Engineer: A lone histidine sits in a loop among the acidic helices of our target, a CdiI immunity protein domain-containing protein from Eubacteriales.

The target sequence is: MLESEMRDDFINFLRGNFHQDIESVEDAIEEILDEGERDYLIYVTEFITIFLNSDISDENKINIVSENTAIYYEDKSQYIVLIMNILNSIKKKLETL

The starting minibinder, 69 residues long, is: SREEAKRRAIEAFKELKKAMEENGFDEELFEEVKSQLEEMIENGATYGRFLVYAKYLEALARRIRRRSQ

How do they meet?

Analyst: Every structure and every effect on binding here comes from computation rather than experiment. The binder mainly uses its third helix. Near the start of that helix, R49 pairs with target E5 and D9, and V52 nestles against target F13, Y40 and F47. Farther along, binder A59 meets target G16 and that histidine, H19, while binder R62 and R66 pair with target D21. Each variant is compared with the best design so far, the template.

Engineer: What happens to binding if we go with R49F?

Analyst: Predicted binding gets much weaker, and the binder has no reliable placement. Phenylalanine offers neither charge nor hydrogen bonds to target E5 and D9, which probably makes it a poor match for that acidic patch.

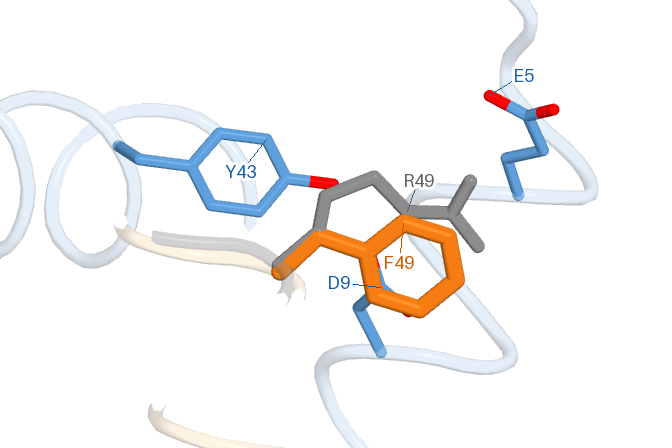
R49F overlaid on the earlier pose near target E5, D9 and Y43, with the old side chain gray, the new one orange and target residues blue. Dashes in these pictures mark polar contacts in a single prediction; the description keeps to bonds found in a majority of the models.

Engineer: In what direction, if any, does Y56E move binding?

Analyst: Sharply downward in the prediction. Binder Y56, midway along helix 3, lies against target N12 and R15, and with glutamate the pose becomes uncertain. Losing the ring and adding negative charge near an acidic target may both contribute.

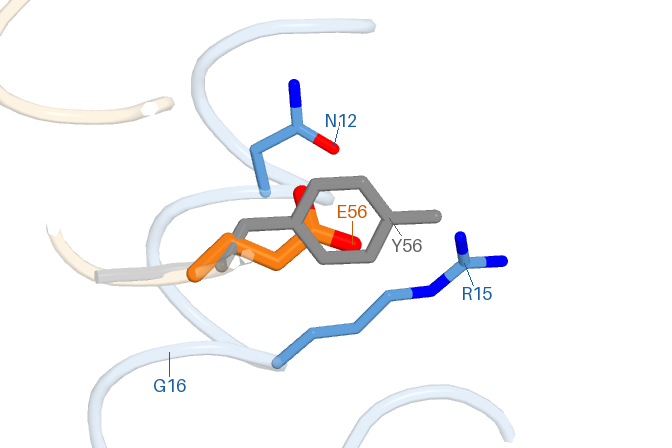
Y56E beside target N12, R15 and G16.

Engineer: How's binding affected by R49Y/Y53I?

Analyst: Very negatively, as modelled, with no dependable pose. Tyrosine cannot replace the salt bridges from binder R49 to target E5 and D9. Binder Y53 only grazes target N12 in the template, but the effects of these edits can't be separated.

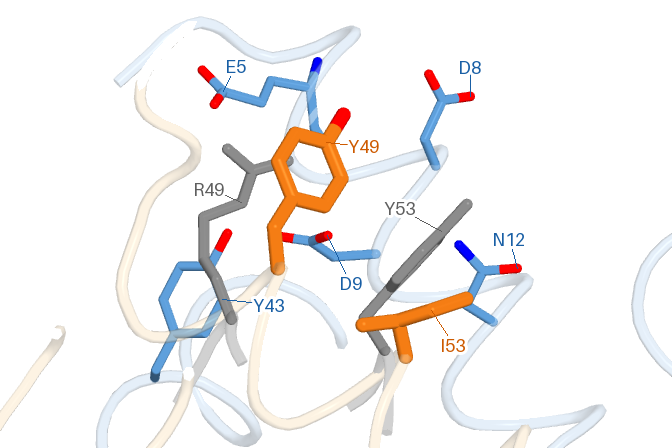
R49Y/Y53I beside target E5, D9, N12 and Y43.

Engineer: After A59S, does the binder attach better than before?

Analyst: Yes, it is predicted to attach better, and this variant becomes the template. Alanine rests against target G16 and H19. Serine stays against G16 and hydrogen bonds to its backbone, suggesting that a small polar group suits this spot. Contacts shift elsewhere too: binder R8 pairs with target E37 and binder T46 reaches target M1, while binder Y47 leaves target E37 and Y40.

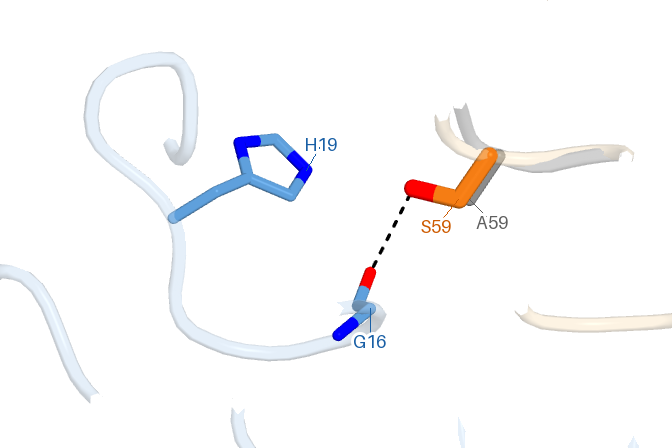
A59S near target G16 and H19, with the old binder overlaid on the new pose.

Engineer: Describe the change in predicted affinity from T46I/R67P.

Analyst: Predicted affinity falls steeply. In the loop before helix 3, isoleucine keeps threonine's contact with target M1. At the far end, proline loses arginine's faint contact with target D21, and binder K55 also loses a hydrogen bond to the backbone of target E35. Proline may disturb the helix, though neither edit is tested alone.

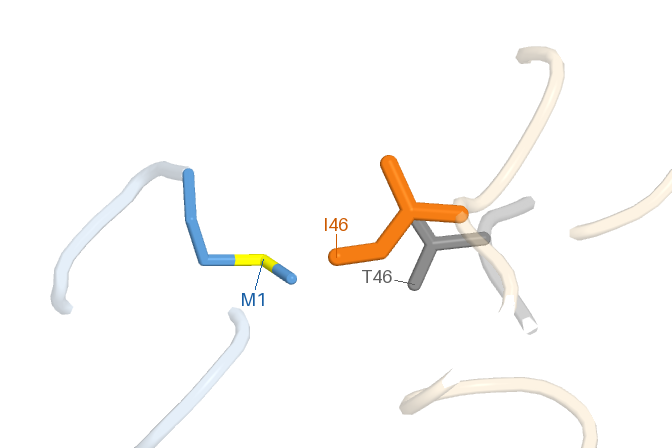
T46I beside target M1.

Engineer: What happens if we go with R49N?

Analyst: Predicted binding is roughly unchanged, so the template keeps R49. Asparagine trades the salt bridges to target E5 and D9 for a hydrogen bond to D9. Binder V52 loses touch with target Y40 and F47, while binder R62 and R66 gain salt bridges to target E31. These shifts may offset each other, and a positive charge at 49 appears dispensable.

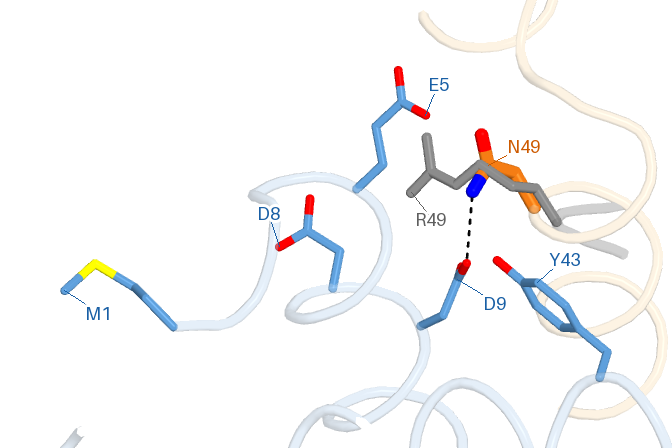
R49N beside target M1, E5, D9 and Y43.

Engineer: Which way, if any, does R49K move binding?

Analyst: Far downward, by the prediction. Lysine keeps the salt bridge to target D9 but loses target E5 and M1, and binder K55 loses its links to target E35 and E37. The contacts don't fully explain why lysine fares so much worse than asparagine, but conserving the charge is evidently not enough.

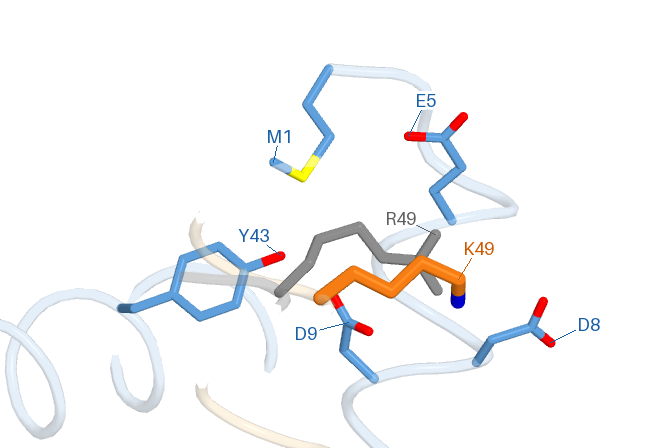
R49K beside target M1, E5, D9 and Y43.

Engineer: How's binding affected by V52E/Y56H?

Analyst: Very negatively in the model, which yields no trustworthy placement. In the template, binder V52 sits among target D9, Y40, Y43 and F47, where a glutamate would probably be partly buried beside another acid. Histidine also offers less surface than tyrosine to target N12 and R15. Either edit could be responsible.

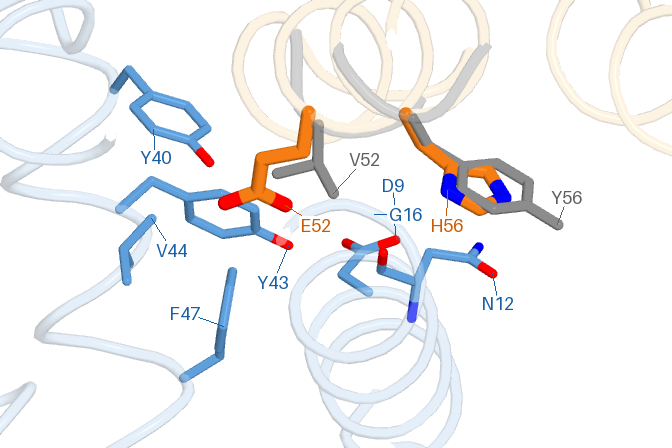
V52E/Y56H overlaid on the earlier pose near target D9, N12, Y40, Y43 and F47.

Engineer: Does the binder attach better after K55F?

Analyst: Yes, it is expected to, and F55 joins the template. Lysine, midway along helix 3, bonds to the backbone of target E35, pairs with E37 and touches Y40. Phenylalanine gives up the polar links and lies against target G36, E37 and Y40, so covering this surface may be worth more than pairing charges. New salt bridges also join binder E32 to target R15, and binder R62 and R66 to target E31.

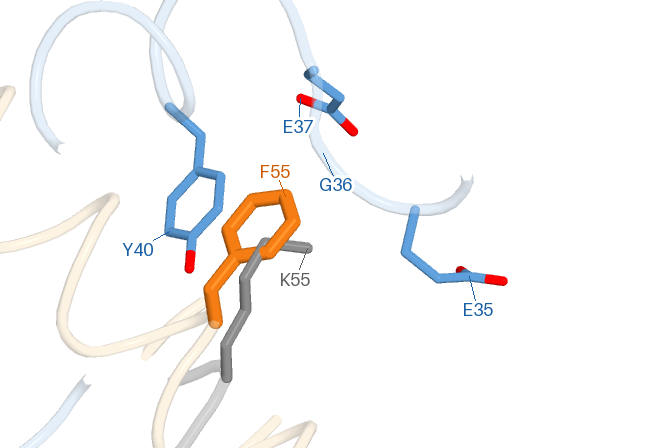
K55F beside target E35, G36, E37 and Y40.

Engineer: Describe what R63N/S68G does to predicted affinity.

Analyst: Predicted affinity rises, and both edits carry forward. Late in helix 3, binder R63 touches target H19 and pairs with target D21. Asparagine gives up that salt bridge but stays against H19 and hydrogen bonds to it, so a short amide may fit this loop better. Binder position 68 has no lasting target contact before or after, although this variant can't exclude a contribution from glycine.

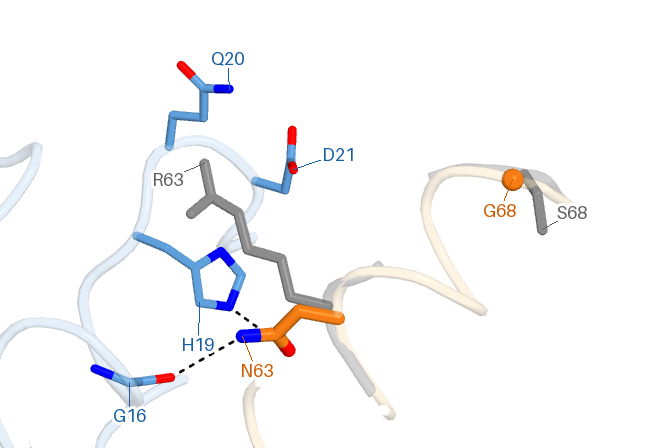
R63N/S68G with target G16, H19, Q20 and D21.

Engineer: What happens to binding with N63R/R66K?

Analyst: Predicted binding gets weaker. Arginine at 63 regains the salt bridge to target D21 but lacks the hydrogen bond to H19. A turn farther along, lysine loses binder R66's salt bridge to target E31, perhaps because its reach is shorter. Both losses may count.

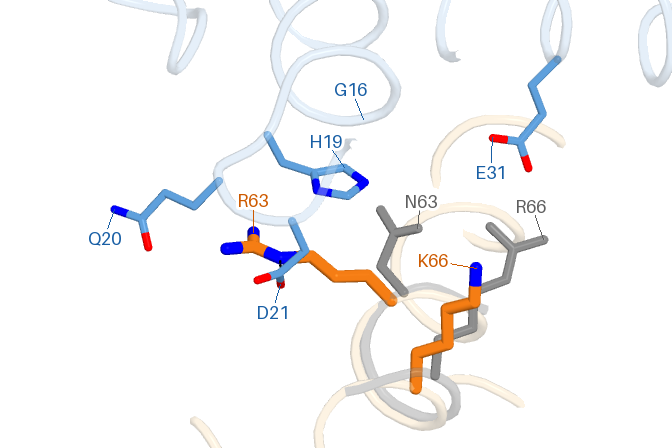
N63R/R66K beside target H19, D21 and E31.

Engineer: In what direction, if any, does Y53L/N63R move it?

Analyst: Steeply downward, as computed. Leucine at 53 only brushes target N12, as tyrosine does. Here arginine at 63 keeps a hydrogen bond to target H19 and adds a salt bridge to D21, but binder R62 and R66 both let go of target E31. That loss may matter, and the H19 bond alone doesn't secure a favorable prediction.

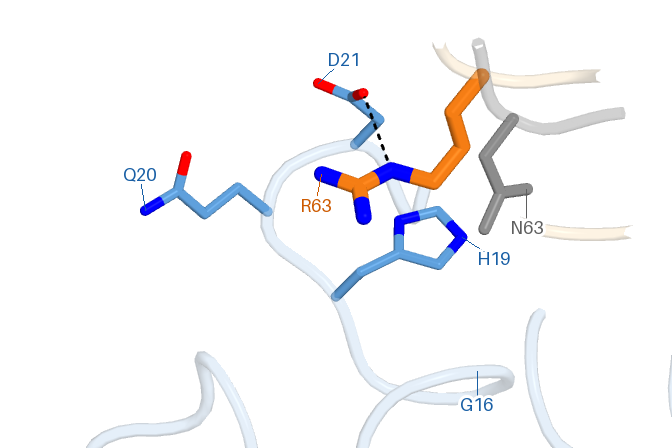
N63R beside target G16, H19, Q20 and D21.

Engineer: How's binding affected by G48P/N63R?

Analyst: The predicted effect is strongly negative. Proline, near the start of helix 3, makes fuller contact with target Y43 than glycine does, while arginine touches target H19 without asparagine's hydrogen bond. Binder R8 and E32 lose their salt bridges to target E37 and R15, and binder Y47 switches its hydrogen bond from target D39 to E37. The pair may shift how the binder sits.

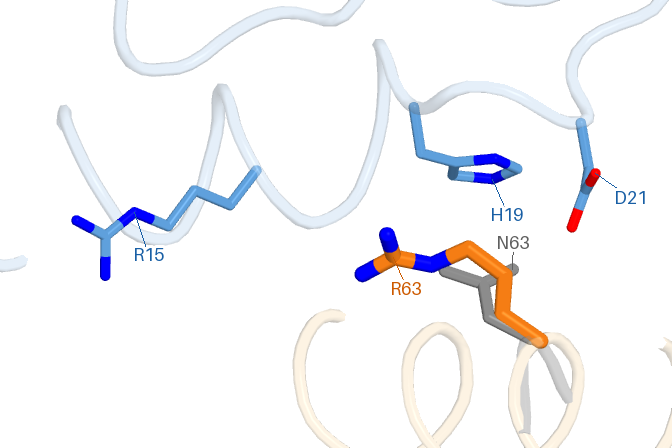
N63R near target R15, H19 and D21, with the old binder overlaid on the new pose.

Engineer: After R66Q, does the binder attach better?

Analyst: No, it is predicted to attach less well. Arginine near the end of helix 3 pairs with target E31, whereas the shorter, neutral glutamine finds no stable partner. Since this edit stands alone, it gives more direct evidence that the salt bridge helps.

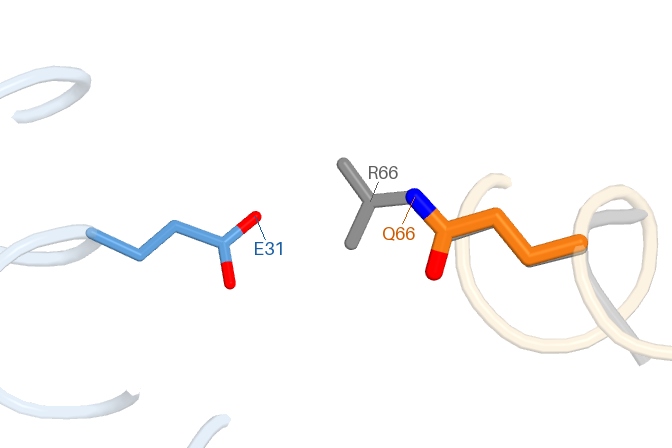
R66Q with target E31.

Engineer: Describe the change in predicted affinity from R62P.

Analyst: Predicted affinity falls a long way. Binder R62's salt bridge to target E31 gives way to a glancing contact with D21. Binder R66 switches from target E31 to D21, and binder R67 loses its own pairing with D21. Proline lacks the backbone hydrogen bond donor that a helix needs, so distortion probably adds to the cost of the lost charge.

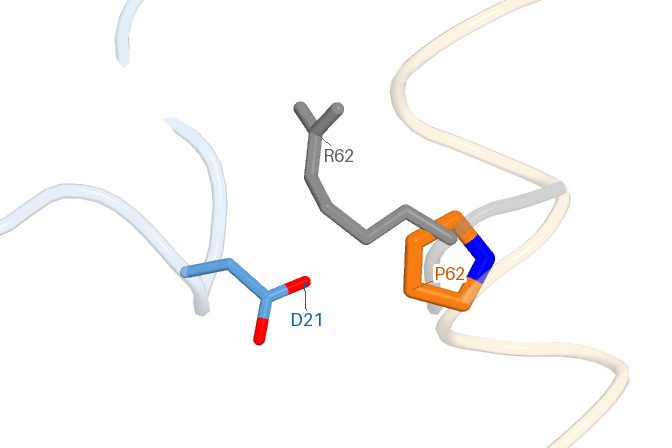
R62P near target D21, with the old binder overlaid on the new pose.

Engineer: What happens if we go with F55K/N63R?

Analyst: Modelled binding gets much weaker. Both positions return to their starting residues, restoring salt bridges to target E37 and D21. However, the ring against target E37 and Y40 is gone, as is the hydrogen bond to H19, and binder E32, R62 and R66 lose their pairings with target R15 and E31. Local salt bridges can apparently come at the expense of the wider fit.

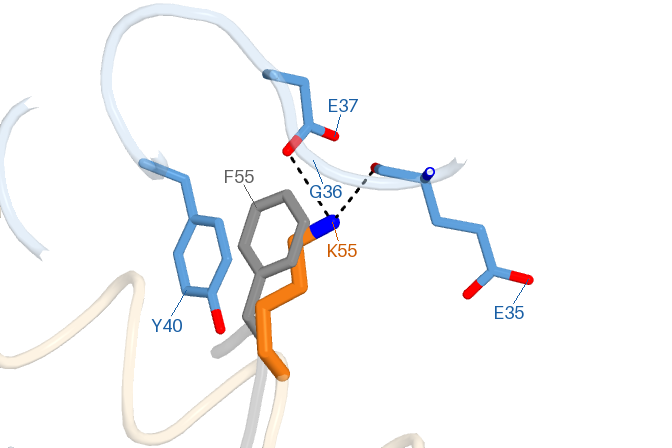
F55K beside target E35, G36, E37 and Y40.

Engineer: Which way, if any, does R8F/K17E move binding?

Analyst: Sharply downward in the prediction. Both edits lie in helix 1. Phenylalanine loses binder R8's salt bridge to target E37, and binder E32 and R66 lose theirs to target R15 and E31. Position 17 makes no lasting target contact either way. Both edits make the binder more negative, which may be unfavorable against this acidic target.

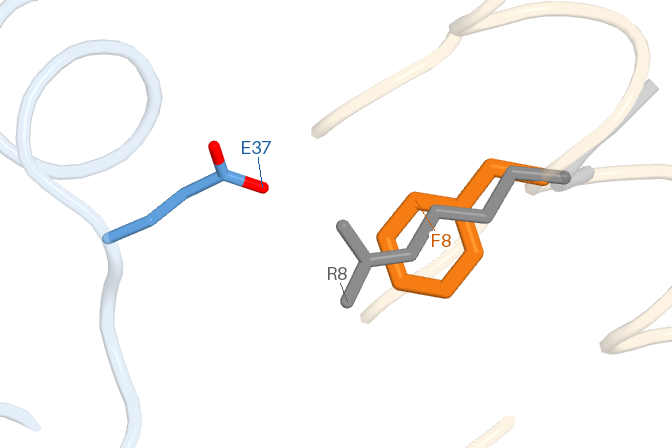
R8F with target E37.

Engineer: Which design is best overall?

Analyst: The one carrying K55F/A59S/R63N/S68G. Its predicted binding is far better than the start's, and its interface is modelled with confidence.

Its sequence is: SREEAKRRAIEAFKELKKAMEENGFDEELFEEVKSQLEEMIENGATYGRFLVYAFYLESLARNIRRRGQ

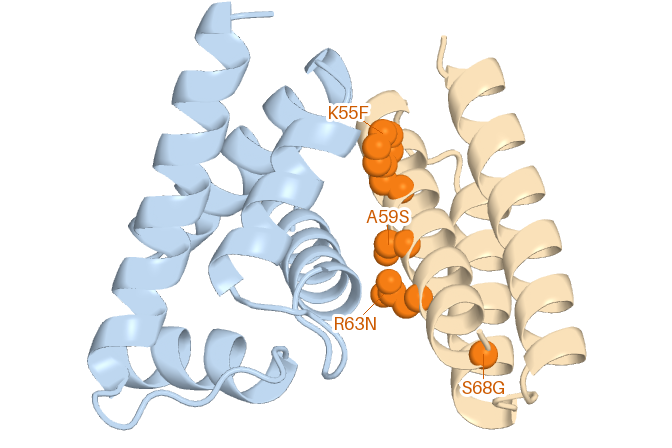
The final complex, with the target pale blue, the binder pale orange and side chains that differ from the start as orange spheres.

Engineer: So what does this target want from a binder?

Analyst: The predictions favor a helix with a nonpolar middle and polar ends. In the middle, binder L51, V52 and F55 gather around target Y40, with V52 also reaching F47, while binder Y56 covers target N12 and G16. Serine is favored over alanine at 59, although its hydrogen bond to target G16 doesn't persist in the final model. Asparagine at 63 appears to suit target H19, with the caveat that it arrives together with G68.

Around that center, the predictions favor well-placed charges: binder R62 and R66 for target E31, binder R67 for target D21, binder R8 for target E37, and binder E32 for target R15. Binder Y47 adds a hydrogen bond to target D39. Facing target D9, position 49 accepts arginine or asparagine, while lysine and phenylalanine fare badly.

The predictions argue against glutamate at 56, proline at 62 and giving up arginine at 66. From paired edits only, they also discourage an acid at 52, proline near either end of helix 3 and stripping positive charge from helix 1.